The surface this antibody Fv covers on its target, a DUF596 domain-containing protein from Limnobaculum, is made mostly of helices and loops. It combines a hydrophobic, largely aromatic patch with many acidic side chains and a few basic ones.

Target sequence: MDQFSYDENRRIFFEVLERLIKENRLKLHKKGELFSNSLDEQLTNFHREFPKTKDEMQDGLWFYFDECPAEPVWVLEDGSLEWA

Starting Fv: VH: DVQLQESGPSLVKPSQTLSLTCSVTGDSVTSLSWSWIRKFPGNRLEYMGYVYSRGSPKYNPSLKSRISITRDTSKNQYYLDLNSVTTEDTATYYCANRAGSYWGQGTLVTVSA VL: DIVLTQSPATLSVTPGNSVSLSCRASQSVSNKLHWYQQKSHESPRLLIKAASILHSGIPSRFSGSGSGTDFTLSINSVETEDFGMYFCQQFYDIPYTFGGGTKLEIK

Predicted structure:
Amino acid sequence: MDQFSYDENRRIFFEVLERLIKENRLKLHKKGELFSNSLDEQLTNFHREFPKTKDEMQDGLWFYFDECPAEPVWVLEDGSLEWA
Amino acid sequence: DVQLQESGPSLVKPSQTLSLTCSVTGDSVTSLSWSWIRKFPGNRLEYMGYVYSRGSPKYNPSLKSRISITRDTSKNQYYLDLNSVTTEDTATYYCANRAGSYWGQGTLVTVSA
Amino acid sequence: DIVLTQSPATLSVTPGNSVSLSCRASQSVSNKLHWYQQKSHESPRLLIKAASILHSGIPSRFSGSGSGTDFTLSINSVETEDFGMYFCQQFYDIPYTFGGGTKLEIK
């Protein structure tokens, strides 16, 4: 995957992420603690920390490392959270 | 294709500093997180620490007063410095990326008077 | 430190049979656990990343499962090249830690 395709995938990732959160299908947390700041602040921080190159993604493992500022949790139909 | 190779002394005297170099080819040393891991006699592995491009190094607390991991972008290398070694630091030392997908071949370092 | 306890310490198996190796963490590590193989005189080889993701180039007879504190590496139809040491490693908290290993040997 070249840098152009990587940049396009990153753009799509944030589009989908924002849509899911606005639809109340997903919330962001870090190690079980939900964020209390605005969605705009959460997404700005996530975008700032997001890997700028394919190599920095480390084959997707970046999402599992502590440098990743946010983890998803699904909002179930009854409004409860599906924790890992 | 990413390749890692350790280099440095195979014998270090007690109280000295063990210094190792990892040479990285096929990727930039600034683009990934890079680690040092050692294997003691008896097959016990210890994660010594790693360095990440946008943050401070993270060290095993048991080594925190003695360990330093640094990078040199111009040489595409990163380094381990372990101060005040004892015979208990005798081990095979590996450089690896933090994800664990690339490893050097390992270098045996013996600490002996 | 998070202690990873691997069992059994040694596992004898006839090639062609299937095995499961256990790694148990002293506290939850979520899914942040890797499995490695290390053969004599070789560097560790990443098999399974983040508990269940098969690393590129690793045969599909290897699989990982579990989350939290209990993890399993499964090898379907063990082959002769599979004998060696197997280690789990957590990357949930500093210091990252390894299990004590399971030796897989021919029965």
């Amino acid at each position: 995957m070249d840098q152009f395709s990587y940049d396009e995938n990153r753009r799509i990732f944030f589009e989908v992420l924002e849509r899911l959160i606005k639809e109340n299908r997903l919330k962001l947390h870090k190690k079980g603690e939900l964020f209390s700041n605005s969605l705009d602040e959460q997404l700005t921080n996530f975008h700032r920390e997001f890997p700028k190159t394919k190599d920095e993604m480390q084959d997707g493992l970046w999402f599992y490392f502590d440098e990743c500022p946010a983890e998803p949790v699904w909002v179930l139909e009854d409004g409860s959270l599906e924790w890992a | 294709d990413v390749q890692l190779q350790e280099s440095g002394p195979s014998l270090v005297k007690p109280s000295q500093t063990l210094s190792l170099t990892c040479s990285v080819t096929g990727d930039s040393v600034t683009s990934l997180s890079w680690s040092w891991i050692r294997k003691f006699p008896g097959n016990r592995l210890e994660y010594m620490g790693y360095v990440y491009s946008r943050g401070s190094p993270k060290y095993n607390p048991s080594l925190k007063s003695r360990i330093s991991i640094t990078r040199d972008t111009s040489k595409n290398q990163y380094y381990l410095d372990l101060n005040s070694v004892t015979t208990e630091d005798t081990a095979t030392y590996y450089c690896a990326n933090r994800a664990g997908s690339y490893w050097g071949q390992g270098t045996l370092v013996t600490v002996s008077a | 430190d998070i202690v990873l306890t691997q069992s059994p310490a040694t596992l004898s198996v006839t090639p062609g049979n299937s095995v499961s190796l256990s790694c148990r963490a002293s506290q939850s590590v979520s899914n942040k656990l890797h499995w490695y193989q290390q053969k004599s005189h070789e560097s560790p080889r990443l098999l399974i990343k983040a508990a269940s993701i098969l690393h590129s180039g690793i045969p599909s007879r290897f699989s990982g499962s579990g989350s939290g504190t209990d993890f399993t590496l499964s090898i379907n139809s063990v082959e002769t090249e599979d004998f060696g040491m197997y280690f789990c490693q957590q990357f949930y908290d500093i210091p990252y830690t390894f299990g004590g290993g399971t030796k897989l040997e021919i029965k």

Numbering is sequential along each chain, and binder residues always carry a VH or VL label. At the start, VL lies over target L61, Y64 and F65 and also reaches target K31. VH faces a more polar stretch that includes target E49, E56, Q58 and E67. All structures and binding outcomes here are computational predictions, not measurements. Each design is built on and compared with the current lead, initially the starting Fv.

## Design 1: VH S53D/VL F91V

The pair VH S53D/VL F91V is predicted to diminish binding sharply. In the starting Fv, VL F91 in CDR-L3 rests against target Y64 and F65, while VH S53 in CDR-H2 only grazes target E56. The variant cannot be placed reliably on the target, so there are no new contacts to read. Lost aromatic packing and repulsion between acids are both plausible, but this design cannot separate them. Neither replacement is kept.

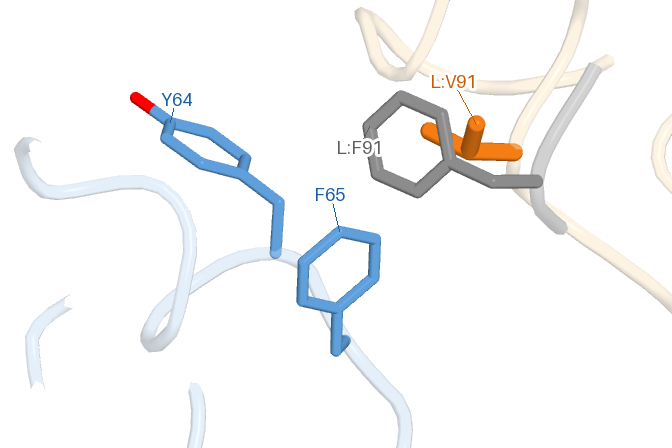
VL F91V beside target Y64 and F65, with the old side chain in gray, the new one in orange and target residues in blue. Here and below, any dashes link polar atoms that lie close in one sampled model; the discussion ignores those that don't recur across predictions.

## Design 2: VL K32R/H55N

VL K32R/H55N is expected to enhance affinity. VL K32 in CDR-L1 packs against target Y64 and hydrogen bonds to its backbone. Arginine preserves both interactions and adds a salt bridge to target E71, probably thanks to its longer reach and broad guanidinium group. VL position 55 in CDR-L2 has no persistent contact as either histidine or asparagine. That makes arginine the likelier contributor, although neither replacement is tested alone. Both carry forward into the current lead.

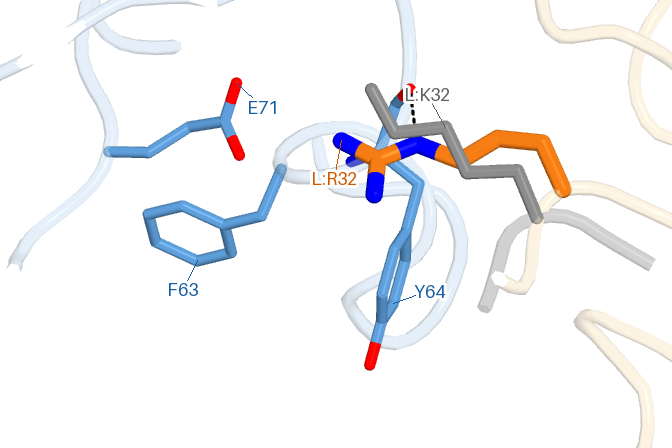
VL K32R with target F63, Y64 and E71.

## Design 3: VL F91V

On its own, VL F91V is predicted to be deleterious. Phenylalanine spans target Y64 and F65, whereas valine reaches only F65. A hydrogen bond appears between VH S53 and target E56, but does not appear to compensate. The likely lesson is that a short, branched side chain cannot cover this aromatic patch as a ring does, and VL F91 stays.

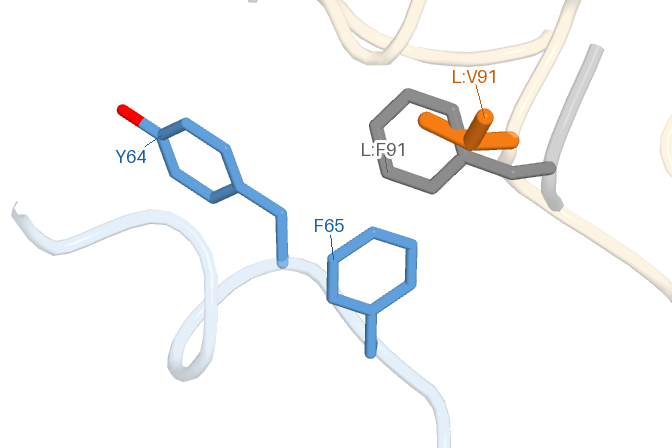
VL F91V next to target Y64 and F65.

## Design 4: VH Y52R/S53P

The CDR-H2 replacements VH Y52R/S53P are expected to hurt. Arginine retains the tyrosine's packing against target E67 and adds a salt bridge to it, while proline, like serine, only brushes target E56. Nearby, VH R54 loses its hydrogen bond to the backbone of target E49. Proline restricts backbone geometry and may shift the loop, but its effect is not isolated. The current lead stands.

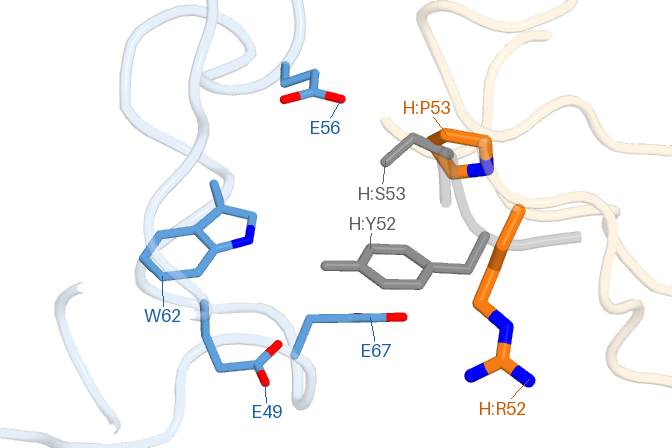
VH Y52R/S53P with target E49, E56, W62 and E67.

## Design 5: VL N31H

VL N31H is predicted to be neutral. The CDR-L1 asparagine lies against target Y64, and histidine makes only glancing contact there. Its neighbor VL R32 also comes close to the like charge of target K30. Neither shift seems to matter much, perhaps because other VL residues still cover target Y64. The replacement is not adopted.

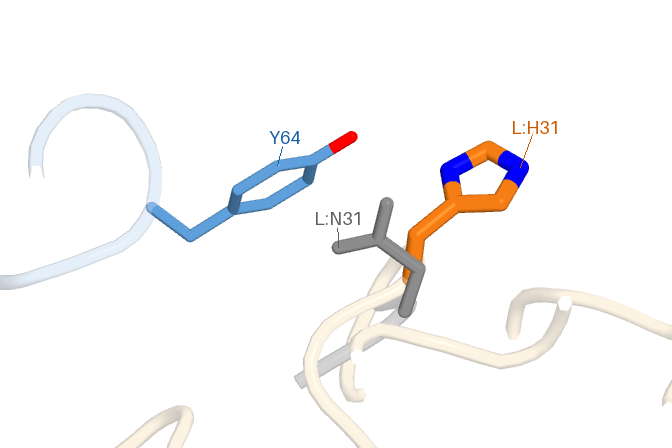
VL N31H beside target Y64.

## Design 6: VH Y52R/VL Y96W

With VH Y52R/VL Y96W, predicted affinity is essentially unchanged. Tryptophan in CDR-L3 packs against target F65, which the tyrosine hardly reaches. Meanwhile, VH R52 has only marginal contact with target E67 and forms no salt bridge this time. Elsewhere, VH L32 picks up target D55, and VL D93 is no longer close to target D66. Gains and losses may cancel, or each may simply be small. Neither replacement carries forward.

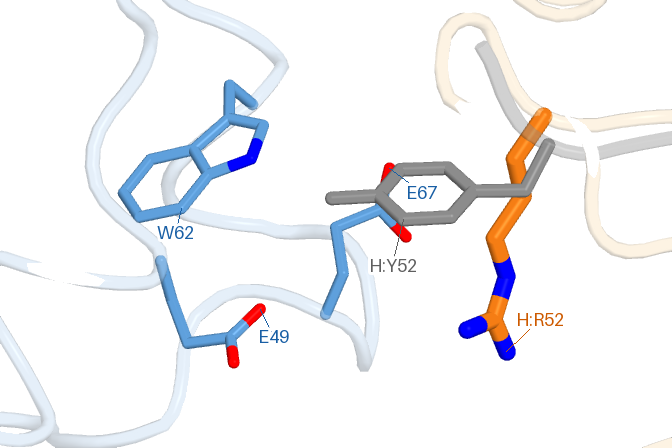
VH Y52R with target E49, W62 and E67.

## Design 7: VH S53D

VH S53D alone is expected neither to help nor to hurt. Serine just skims target E56, and aspartate makes no lasting contact, so little is lost and serine is retained. Together with design 3, this points toward VL F91V as the more damaging part of design 1. It does not explain the size of that drop, however, and the background has since changed.

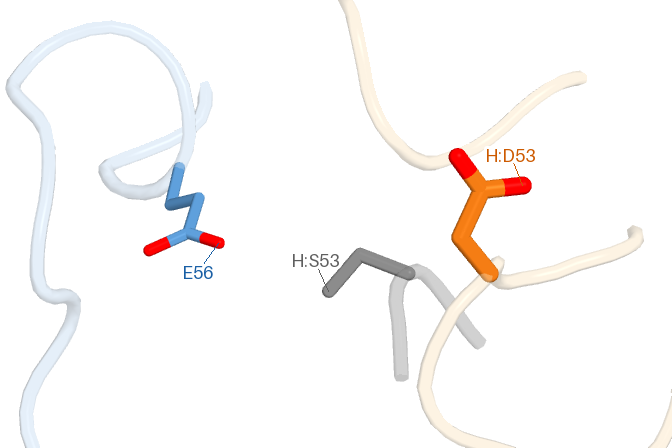
VH S53D near target E56.

## Design 8: VH R54K

The replacement VH R54K is predicted to leave binding about the same. In the current lead, this CDR-H2 arginine hydrogen bonds to the backbone of target R48, E49 and F50, packs against E49, and forms salt bridges with E49 and E56. Lysine loses all of that and sits near the positive charge of target K52. The contacts do not explain the neutral result, though exposed polar interactions often gain little over contact with water. VH R54 remains.

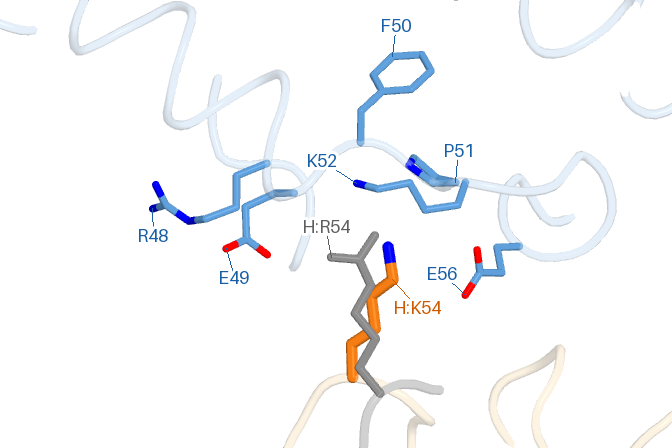
VH R54K with target R48, E49, F50, P51, K52 and E56.

## Design 9: VL D93Y

No real change in affinity is expected from VL D93Y. The CDR-L3 aspartate forms a salt bridge with target K31 but also lies near the negative charge of target D66. Tyrosine engages neither. Removing an attraction and a repulsion together may come out roughly even, and the current lead is unchanged.

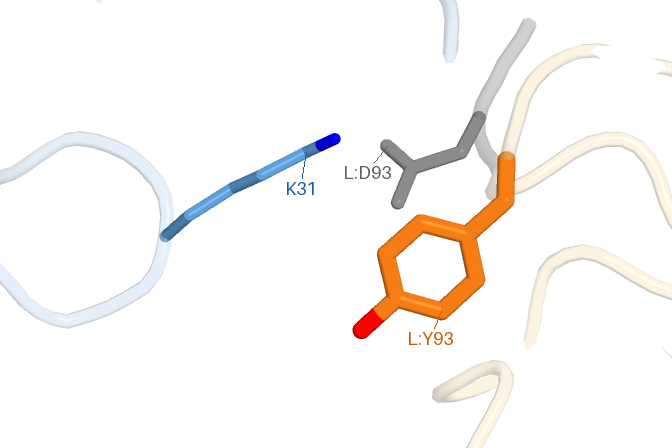
VL D93Y near target K31.

## Design 10: VL R32G/Y96N

VL R32G/Y96N is expected to reduce affinity. Glycine gives up the arginine's packing and backbone hydrogen bond with target Y64, along with the salt bridge to target E71. Asparagine loses only the tyrosine's faint contact with target F65. New contacts to target D66 from VH Y50, VH R98 and VL I94 do not rescue the design. Losing arginine is the more plausible cause, consistent with design 2, but the replacements are not separated. Both are discarded.

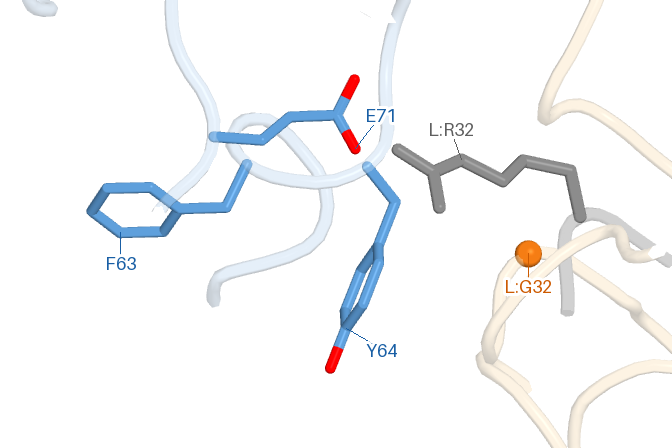
VL R32G with target F63, Y64 and E71.

## Design 11: VH Y52L

The prediction for VH Y52L is neutral. Tyrosine packs against target E67, while the smaller leucine scarcely meets it. As in design 6, loosening this contact carries no evident penalty, suggesting that the ring is dispensable in this background. With nothing gained, tyrosine stays.

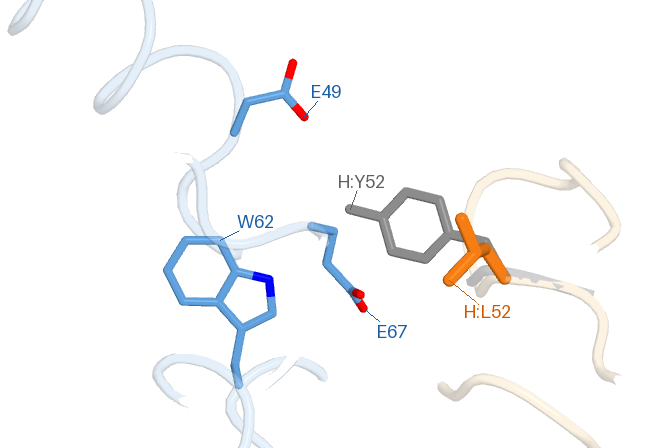
VH Y52L with target E49, W62 and E67.

## Design 12: VH L32V/R54I

VH L32V/R54I is predicted to have little effect on binding. In CDR-H1, leucine's packing against target Q58 gives way to a light touch of valine on target D55. Isoleucine abandons the whole polar network of VH R54. Alongside design 8, this suggests that the network contributes less than its appearance implies. Neither replacement is retained.

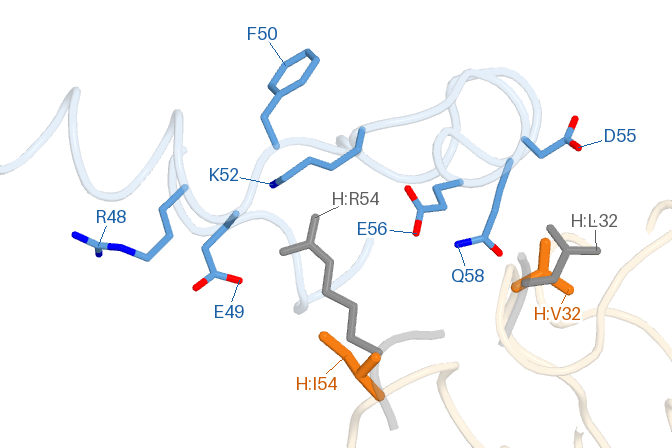
VH L32V/R54I with target R48, E49, F50, K52, D55, E56 and Q58.

## Design 13: VH S31R

In CDR-H1, VH S31R is predicted to diminish binding. Serine sits at the fringe of target D55 and E56, whereas arginine forms a salt bridge with D55 and packs against E56. VL D93 also ceases to be near target D66. These changes look favorable, so the contacts do not account for the outcome. Desolvating and immobilizing a long charged side chain may cost more than it returns here. Serine is kept.

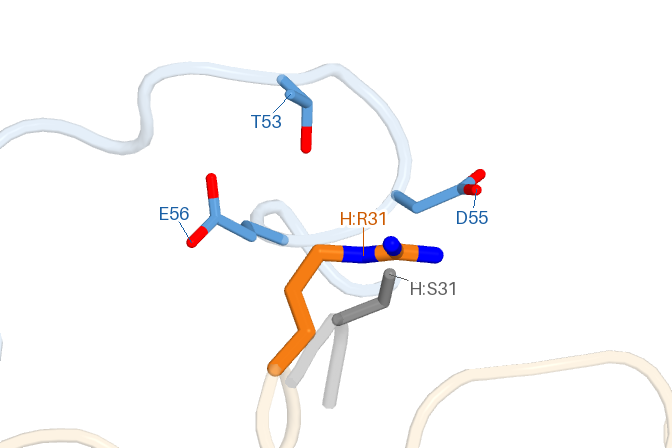
VH S31R with target T53, D55 and E56.

## Design 14: VH L32F/Y50L

Affinity is expected to hold steady with VH L32F/Y50L. Phenylalanine keeps the contact with target Q58 and extends to D55, while leucine in CDR-H2 loses the tyrosine's hydrogen bond to target E67. The surroundings adjust: VH S33 hydrogen bonds to target E67, VH Y52 and VH R98 engage target D66, and VL D93 is no longer near that acid. These changes may offset the lost bond, but the pair is not adopted.

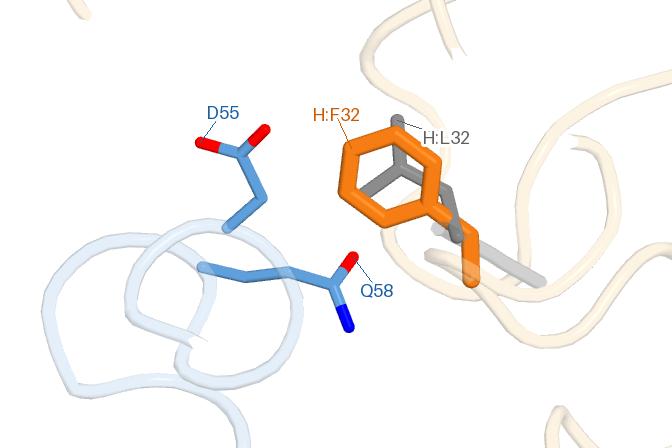
VH L32F beside target D55 and Q58.

## Design 15: VH R98Q

VH R98Q is predicted to boost binding substantially. The CDR-H3 arginine packs against target F65 and forms a salt bridge with target E67. Glutamine keeps the packing and hydrogen bonds to both target Q58 and E67. VH Y50 also settles against target E67, while VL R32 comes near target K30.

An amide can both donate and accept hydrogen bonds, and it is cheaper to desolvate than a charged group. That may suit a site where an aromatic ring adjoins polar side chains. This design becomes the current lead.

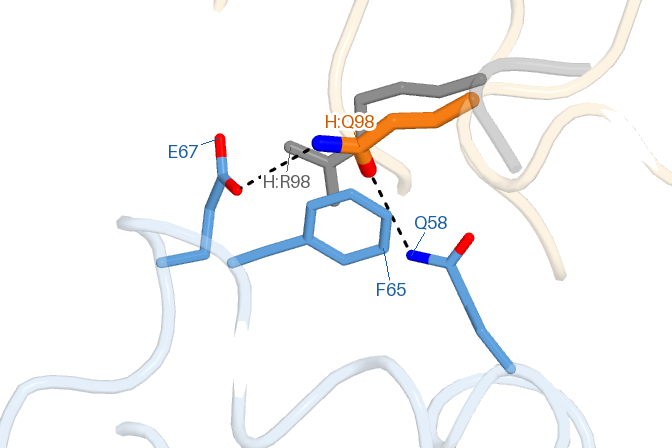
VH R98Q with target Q58, F65 and E67.

## Design 16: VH Y50W

VH Y50W is predicted to be strongly deleterious. Tyrosine packs against target E67 and hydrogen bonds to it, but tryptophan holds no stable contact. Hydrogen bonds from VH Y52 to target W62 and from VH Q98 to target Q58 also disappear, as does the salt bridge from VH R54 to target E56. VH L32 gains packing against target Q58.

Since the smaller leucine is tolerated in design 14, excess bulk disturbing the neighbors is a better explanation than the missing hydroxyl alone, although that design has a different background and a second replacement. Tyrosine stays.

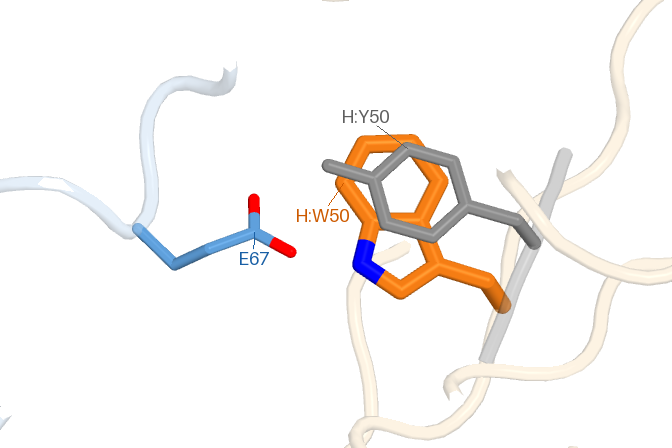
VH Y50W beside target E67.

## What the predictions favor

The best design overall is design 15, which carries VH R98Q and VL K32R/H55N and is predicted to bind far better than the starting Fv, with a confidently modelled interface.

Its sequence: VH: DVQLQESGPSLVKPSQTLSLTCSVTGDSVTSLSWSWIRKFPGNRLEYMGYVYSRGSPKYNPSLKSRISITRDTSKNQYYLDLNSVTTEDTATYYCANQAGSYWGQGTLVTVSA VL: DIVLTQSPATLSVTPGNSVSLSCRASQSVSNRLHWYQQKSHESPRLLIKAASILNSGIPSRFSGSGSGTDFTLSINSVETEDFGMYFCQQFYDIPYTFGGGTKLEIK

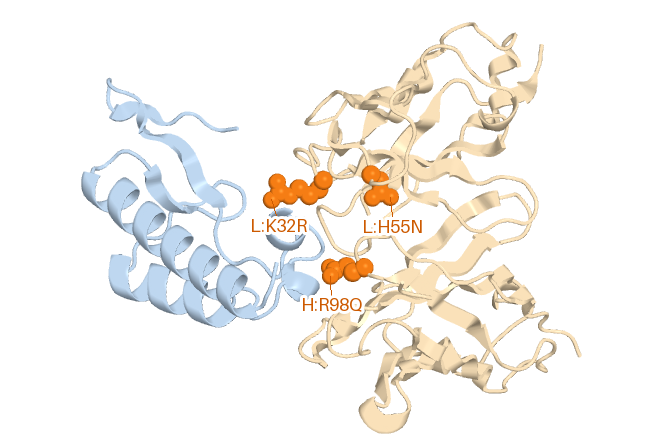
The whole final complex, with the target in pale blue, the binder in pale orange and side chains that differ from the start as orange spheres.

On the VL side, the predictions favor broad coverage of the target's hydrophobic patch. That means an aromatic ring at VL 91 spanning target Y64 and F65, and probably arginine at VL 32 to hold Y64 while reaching E71. VL H34 and VL K49 cover target L61, though neither is varied. On the VH side, the clearest preference is a neutral amide at VH 98 linking target Q58 and E67, supported by tyrosine at VH 50 against E67.

VH 52, VH 54, VL 31 and VL 93 appear more forgiving. The changes to avoid are valine at VL 91, tryptophan at VH 50, arginine at VH 31, and the pairs VH Y52R/S53P and VL R32G/Y96N. Although this surface is acidic, extra positive charge does not reliably improve predicted binding: the predictions favor side chains that fit closely around target Y64, F65 and E67.